# Designing a minibinder against a Tenacibaculum maritimum tetratricopeptide repeat protein

This site on a tetratricopeptide repeat protein from Tenacibaculum maritimum mixes aromatic and aliphatic side chains with charged and polar ones. A binder has to cover the greasy surface without leaving buried polar groups unpartnered. Ours is an 80-residue minibinder that meets the site with two helices.

Target sequence: MKHYILIFVALLVTTFSFGQRKYAADRYFKEYSYKKASELYKKLYEGGDRSQLVLERLGDCHYLNSEMKEASHWYGELLSKYASSVSPEYLFKYAQSLKSNGEQSLSDSWMLKF

Starting binder: ESLLEIMRELGDFYDEVRRRVLKKIKKRAKDDDDDDDRDRDRDRDRDRVRDRTQKLEGKAVVILTKIFIKLFKRLIKNYS

Folding the sequences together gives this model.
Amino acid sequence: MKHYILIFVALLVTTFSFGQRKYAADRYFKEYSYKKASELYKKLYEGGDRSQLVLERLGDCHYLNSEMKEASHWYGELLSKYASSVSPEYLFKYAQSLKSNGEQSLSDSWMLKF
Amino acid sequence: ESLLEIMRELGDFYDEVRRRVLKKIKKRAKDDDDDDDRDRDRDRDRDRVRDRTQKLEGKAVVILTKIFIKLFKRLIKNYS
């Protein structure tokens, strides 16, 4: 009985901690502080958050900071998992990040889906 | 196939515009530093200039991306 309460409290504390980190990451992103935002979103990812939002933000942070290899990595995972629900904007961004990396053939494939 | 070629050309134009805009933002930041005395500034001041430049670069890319997505959408609509 008592052990279930302790497990529940530990889960609540863990969830609150992830919420604080997400809030800080979102704030840095809105302030155009993409390096700081990406570091926090990556910690959320490493902590198990594989959501569409986190993948979008990781791609966007690197894309907006001109880190196209990293951007294409994150957009690639985003589109592998959420292709049917992402906005067309992400097809454009992925294709352009691939083009910037010299991957023109794959970039063309994705642009035709746009 | 001619649609793909036009899309490639617009993508190349986006890359060139993006490159030129970001280069100008970085050059302006460097020229401002060079116009100041060459005395060693405190590290905090250098970090503030770098952070502000990165924010301007990000804002520029957001604007350029939005413009070019609209152009791509119009291109596809008019071609079909």

Every structure and binding outcome here is computed, not measured. Each candidate edits the running best, initially the starting binder.

## Candidate 1

Q: Claim: R to K at position 18 makes a better binder than the running best. Agree or disagree?

A: Disagree; predicted binding is worse. On binder helix 1, R18 hydrogen-bonds to the target's Y63 backbone and S66, whereas lysine only grazes target M68. Its single amine probably cannot replace arginine's broad array of donors.

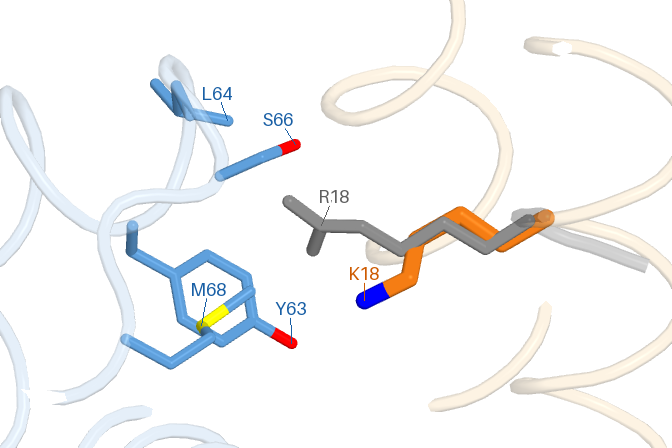
R to K at position 18 beside target Y63, L64, S66 and M68, with the old side chain gray, the new one orange and target residues blue. Throughout, dashed lines are the polar contacts of just the one model drawn; a bond that most other predictions lack is treated as absent in the text.

## Candidate 2

Q: Would T to D at position 65 strengthen the binder's grip?

A: Yes, in the prediction, and this becomes the running best. On helix 2, threonine rests against target F92 and K93. Aspartate keeps F92 and both touches and hydrogen-bonds to target Y63. A carboxylate suits a tyrosine hydroxyl, which may outweigh the loss of binder D15's hydrogen bond to target Q96.

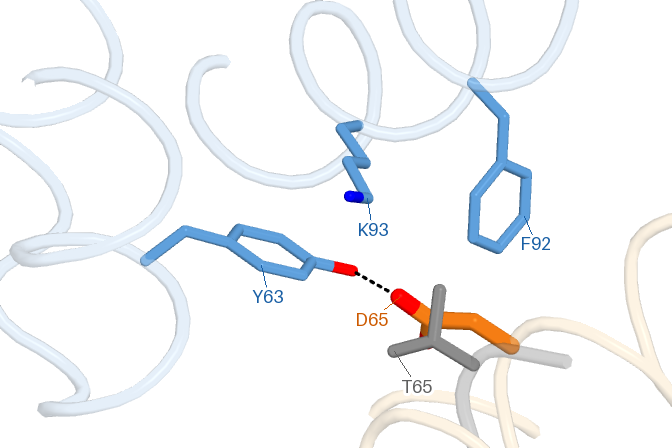
T to D at position 65, with target Y63, F92 and K93.

## Candidate 3

Q: What would you expect from L to F at position 4 plus F to L at position 68?

A: Expect much weaker binding, with no reliable placement on the target. Binder L4 (helix 1) had touched target D108 and L112, and binder F68 (helix 2) target F92. Crowding at one spot or lost aromatic packing at the other could be responsible.

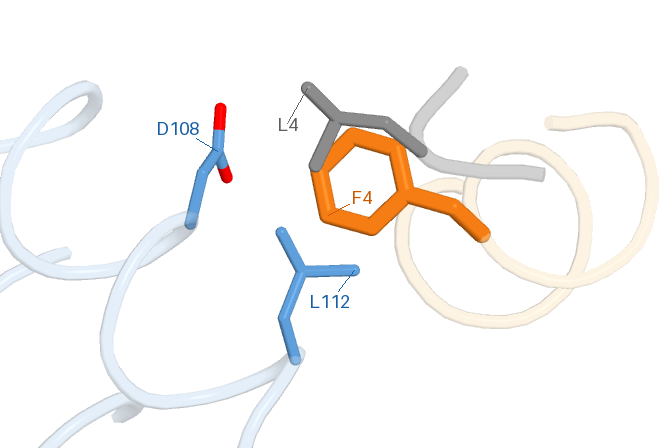
L to F at position 4, with target D108 and L112.

## Candidate 4

Q: Is G to L at position 11 an edit I'd regret ordering?

A: Probably; modelled binding gets worse. This helix 1 glycine just brushes target Q96 and K99. Leucine reaches target F92, K99 and M111, but binder R8, V61 and D65 lose packing, suggesting that a side chain here disturbs the surrounding fit.

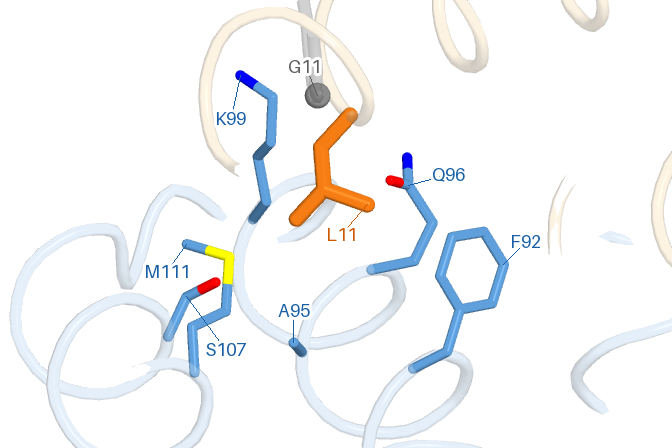
G to L at position 11, with target F92, A95, Q96, K99, S107 and M111.

## Candidate 5

Q: Claim: R to E at position 18 with D to E at position 65 beats the running best. Agree or disagree?

A: Disagree; predicted binding is far worse, and no convincing complex forms. Both original residues hydrogen-bond to target Y63. Glutamate cannot donate as binder R18 does, and may be too long at 65, but the two effects cannot be separated.

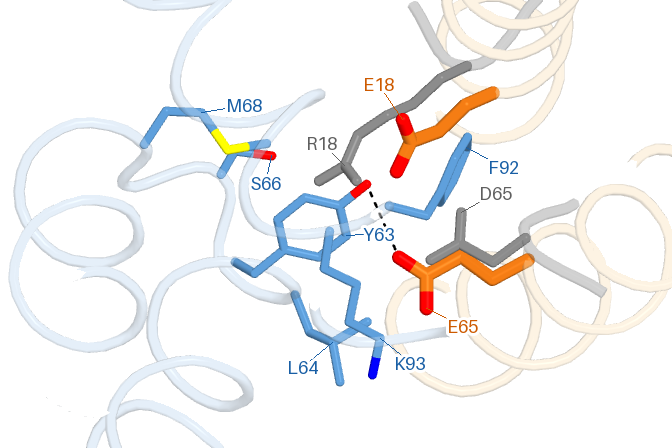
R to E at position 18 and D to E at position 65, with target Y63, L64, S66, M68, F92 and K93.

## Candidate 6

Q: Would R to L at position 8 plus Y to Q at position 14 tighten the grip?

A: No, the computed grip is far weaker and the pose uncertain. Helix 1 gives up R8's salt bridge to target D108 and Y14's ring, which lies against target F92 and Q96 and hydrogen-bonds to Y63. Either loss could matter.

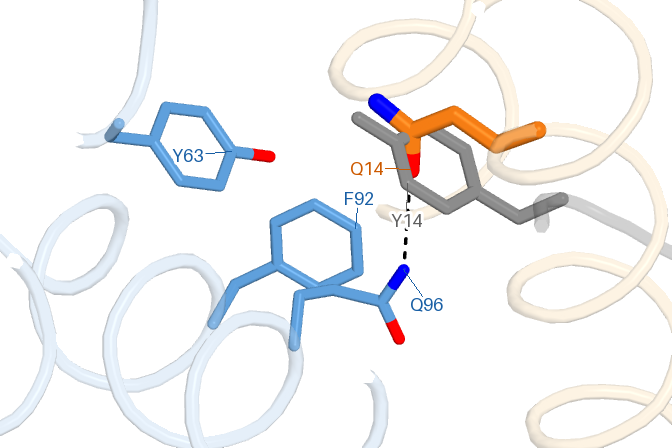
Y to Q at position 14, with target Y63, F92 and Q96.

## Candidate 7

Q: What would you expect from F to H at position 68?

A: Expect much weaker binding, without a dependable pose. Histidine is smaller and more polar than phenylalanine, so it probably covers target F92 poorly.

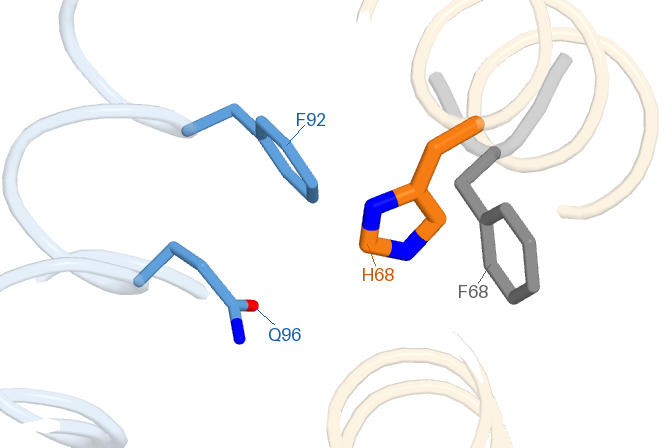
F to H at position 68, with target F92 and Q96.

## Candidate 8

Q: Would I regret ordering G to D at position 58?

A: Probably; predicted binding falls sharply and the binder finds no clear seat. This helix 2 glycine skims target Y32, Y34 and L64, a largely nonpolar patch that likely has neither room nor a partner for a charge.

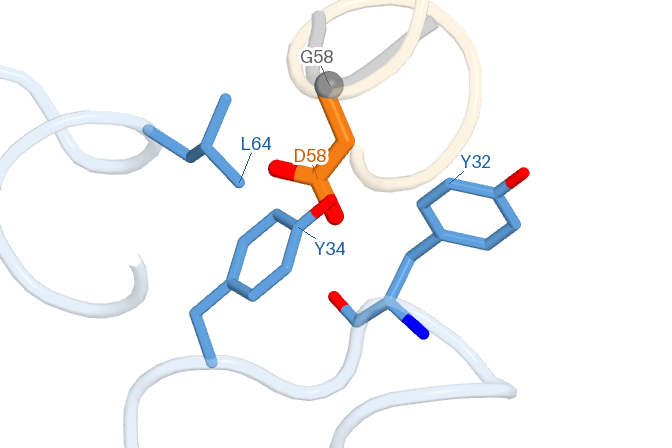
G to D at position 58, laid onto the earlier design's pose, with target Y32, Y34 and L64.

## Candidate 9

Q: Claim: K to R at position 59 improves on the running best. Agree or disagree?

A: Disagree; the prediction is about equal, so lysine stays. Both long, positive side chains reach from helix 2 to target Y32, apparently doing the same job.

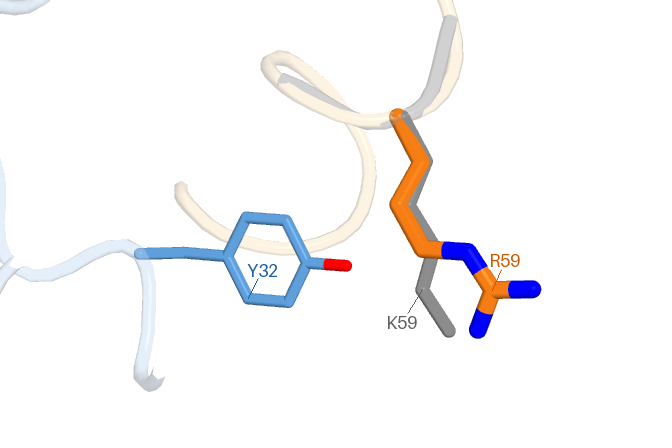
K to R at position 59, with target Y32.

## Candidate 10

Q: Would K to V at position 55 strengthen the grip?

A: No, modelled binding stays roughly where it was, and the edit is dropped. Valine on helix 2 meets target Y32 as lysine does, suggesting that this contact needs no charge.

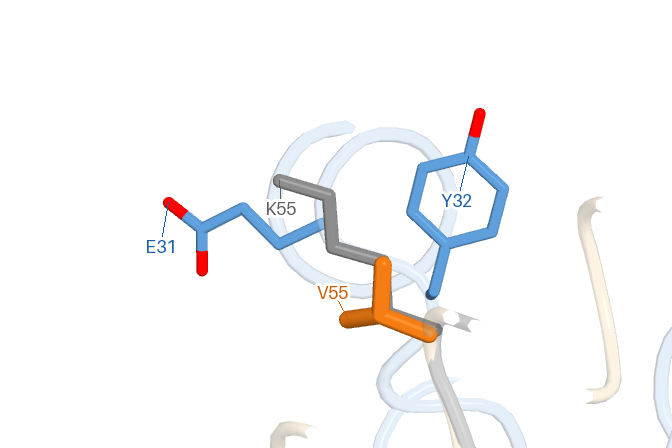
K to V at position 55, with target E31 and Y32.

## Candidate 11

Q: What would you expect from L to I at position 4 plus L to R at position 22?

A: Expect stronger binding; both helix 1 edits join the running best. Binder I4 keeps target L112 but leaves D108, while R22 settles against target S66, which leucine hardly reached. Backbone hydrogen bonds appear between binder R8 and target K99 and between binder G11 and target Q96, though binder Y14 loses its bond to target Y63. Helix 1 may sit better overall, but neither edit can claim the credit alone.

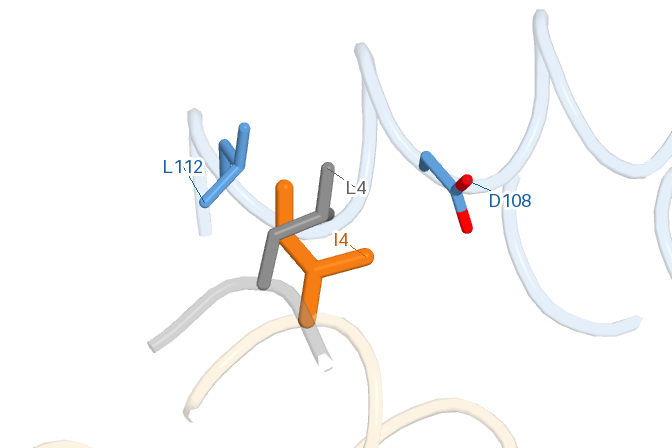
L to I at position 4, with target D108 and L112.

## Candidate 12

Q: Is I to V at position 69 an edit I'd regret?

A: Probably; computed binding gets worse. On helix 2, isoleucine touches target E89 and F92, while the shorter valine touches F92 and F114. Binder R18, R22 and V62 lose packing as others gain it, so the missing carbon may shift the whole fit.

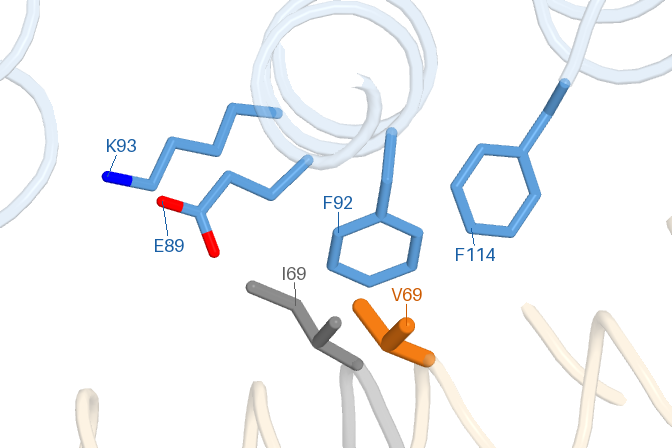
I to V at position 69, with target E89, F92, K93 and F114.

## Candidate 13

Q: Claim: G to S at position 11 outperforms the running best. Agree or disagree?

A: Disagree; predicted binding is far worse. Serine keeps the backbone bond to target Q96, adds another hydrogen bond to it and touches target K99. However, binder R8 loses its backbone bond to K99, and binder M7 and R18 lose packing. As with leucine, local gains seem to cost contacts elsewhere.

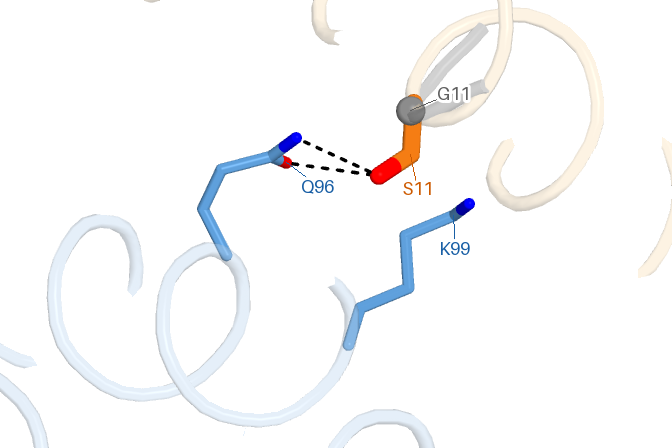
G to S at position 11, with target Q96 and K99.

## Candidate 14

Q: Would M to T at position 7 together with G to S at position 11 strengthen the grip?

A: No, the modelled grip is far weaker. On helix 1, methionine spans target M111 and L112, whereas threonine reaches only M111. Serine repeats its earlier contacts, and since it does badly alone, threonine's own effect is unclear.

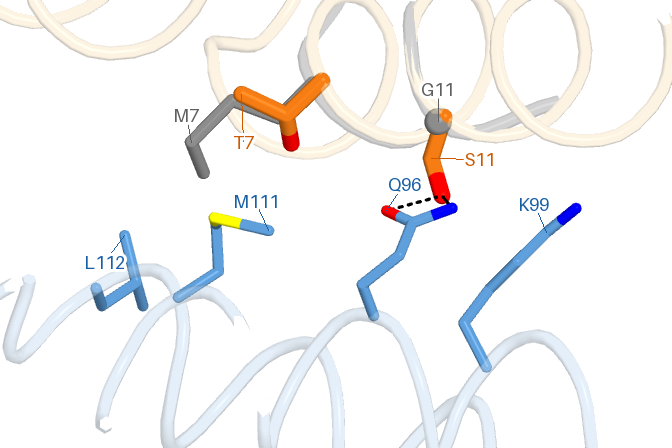
M to T at position 7 and G to S at position 11, with target Q96, K99, M111 and L112.

## Candidate 15

Q: What would you expect from R to V at position 8 plus F to Y at position 72?

A: Expect weaker binding. Binder V8 keeps the backbone bond to target K99 and contact with Q104, but cannot form a salt bridge to D108. On helix 2, Y72 retains target F92 and M111 and adds F114. The lost charge pair or a hydroxyl among greasy residues could explain the drop.

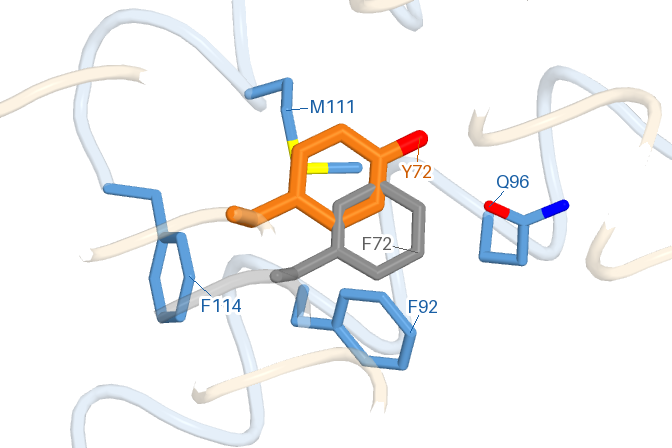
F to Y at position 72, with target F92, Q96, M111 and F114.

## Candidate 16

Q: Would I regret ordering R to A at position 18?

A: Probably; predicted binding is much worse, with no trustworthy pose. A methyl group offers neither arginine's hydrogen bonds to target Y63 and S66 nor its reach to M68.

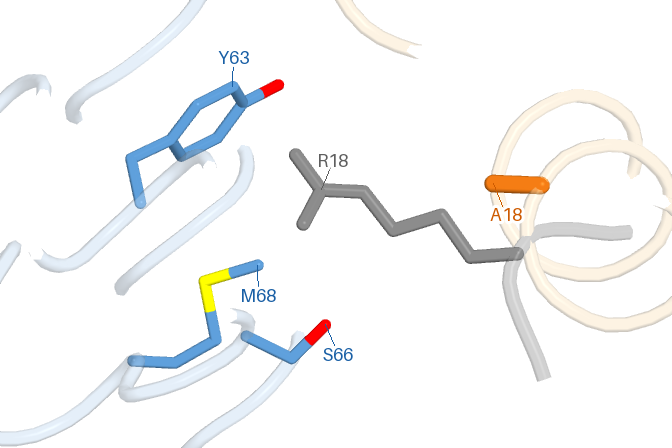
R to A at position 18, with target Y63, S66 and M68.

## Candidate 17

Q: Claim: R to I at position 18 binds better than the running best. Agree or disagree?

A: Disagree; computed binding is far worse. Isoleucine makes no lasting target contact, and the backbone bonds at binder R8 and G11 vanish despite new polar contacts elsewhere. Greasy bulk seems no substitute for arginine's length and donors.

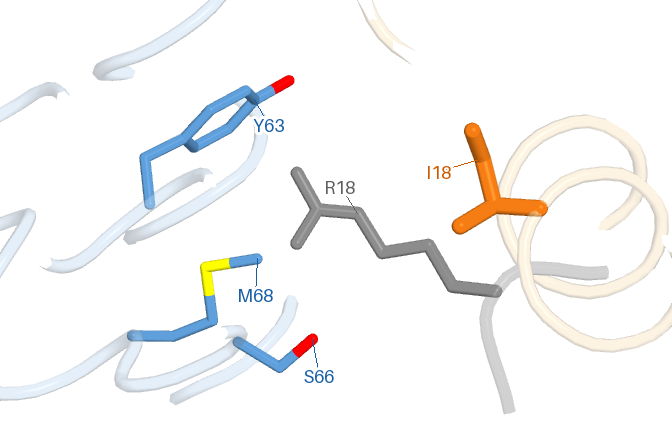
R to I at position 18, with target Y63, S66 and M68.

## Candidate 18

Q: Would Q to E at position 54 strengthen the grip?

A: Yes, predicted binding improves, and the edit is kept. On helix 2, both residues only graze target Y32 and K35, while binder V62 gains contact with target Y34. Attraction to target K35 and K36 is plausible, but the direct contacts don't explain the gain.

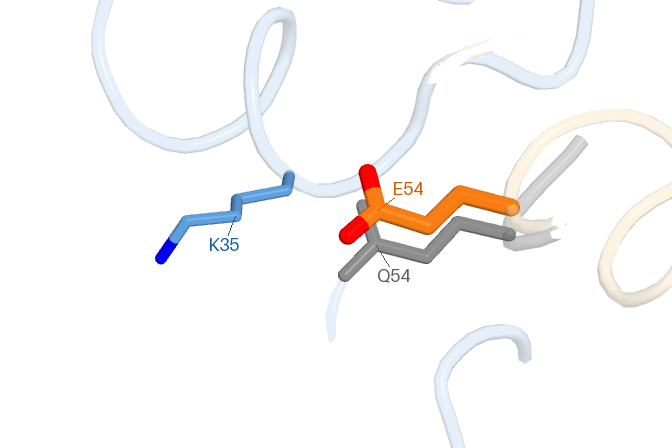
Q to E at position 54, with target K35.

## The overall best

Candidate 18 is the overall best, with a confidently modelled interface and far better predicted binding than the start. It carries L to I at position 4, L to R at 22, Q to E at 54 and T to D at 65.

Final binder: ESLIEIMRELGDFYDEVRRRVRKKIKKRAKDDDDDDDRDRDRDRDRDRVRDRTEKLEGKAVVILDKIFIKLFKRLIKNYS

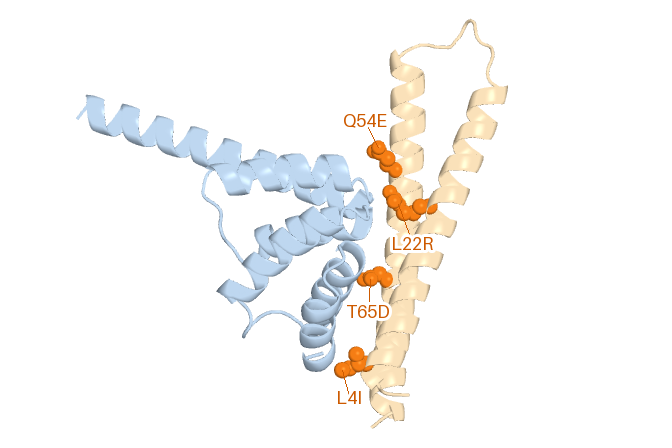
The final complex, with the target pale blue, the binder pale orange and side chains that differ from the start as orange spheres.

## What this target wants

Around target Y63, the predictions favor precise polar partners: binder R18 for its backbone and nearby S66, and binder D65 for the tyrosine. Even lysine falls short at 18.

They favor nonpolar cover over target F92, particularly binder F68 and I69. Binder I4, M7, Y14, F72 and I76 extend the packing across target F92, M111, L112 and F114, although their individual contributions are not isolated.

At the edges, the final model pairs opposite charges: binder R8, D12, D51 and K55 meet target D108, K99, K36 and E31, respectively. Glutamate is favored at binder position 54, while 55 tolerates valine and 59 arginine.

The predictions argue against replacing the binder's glycines at 11 and 58, putting a polar ring at 68 or shortening 69. They favor a close overall fit, even over a side chain that adds contacts of its own.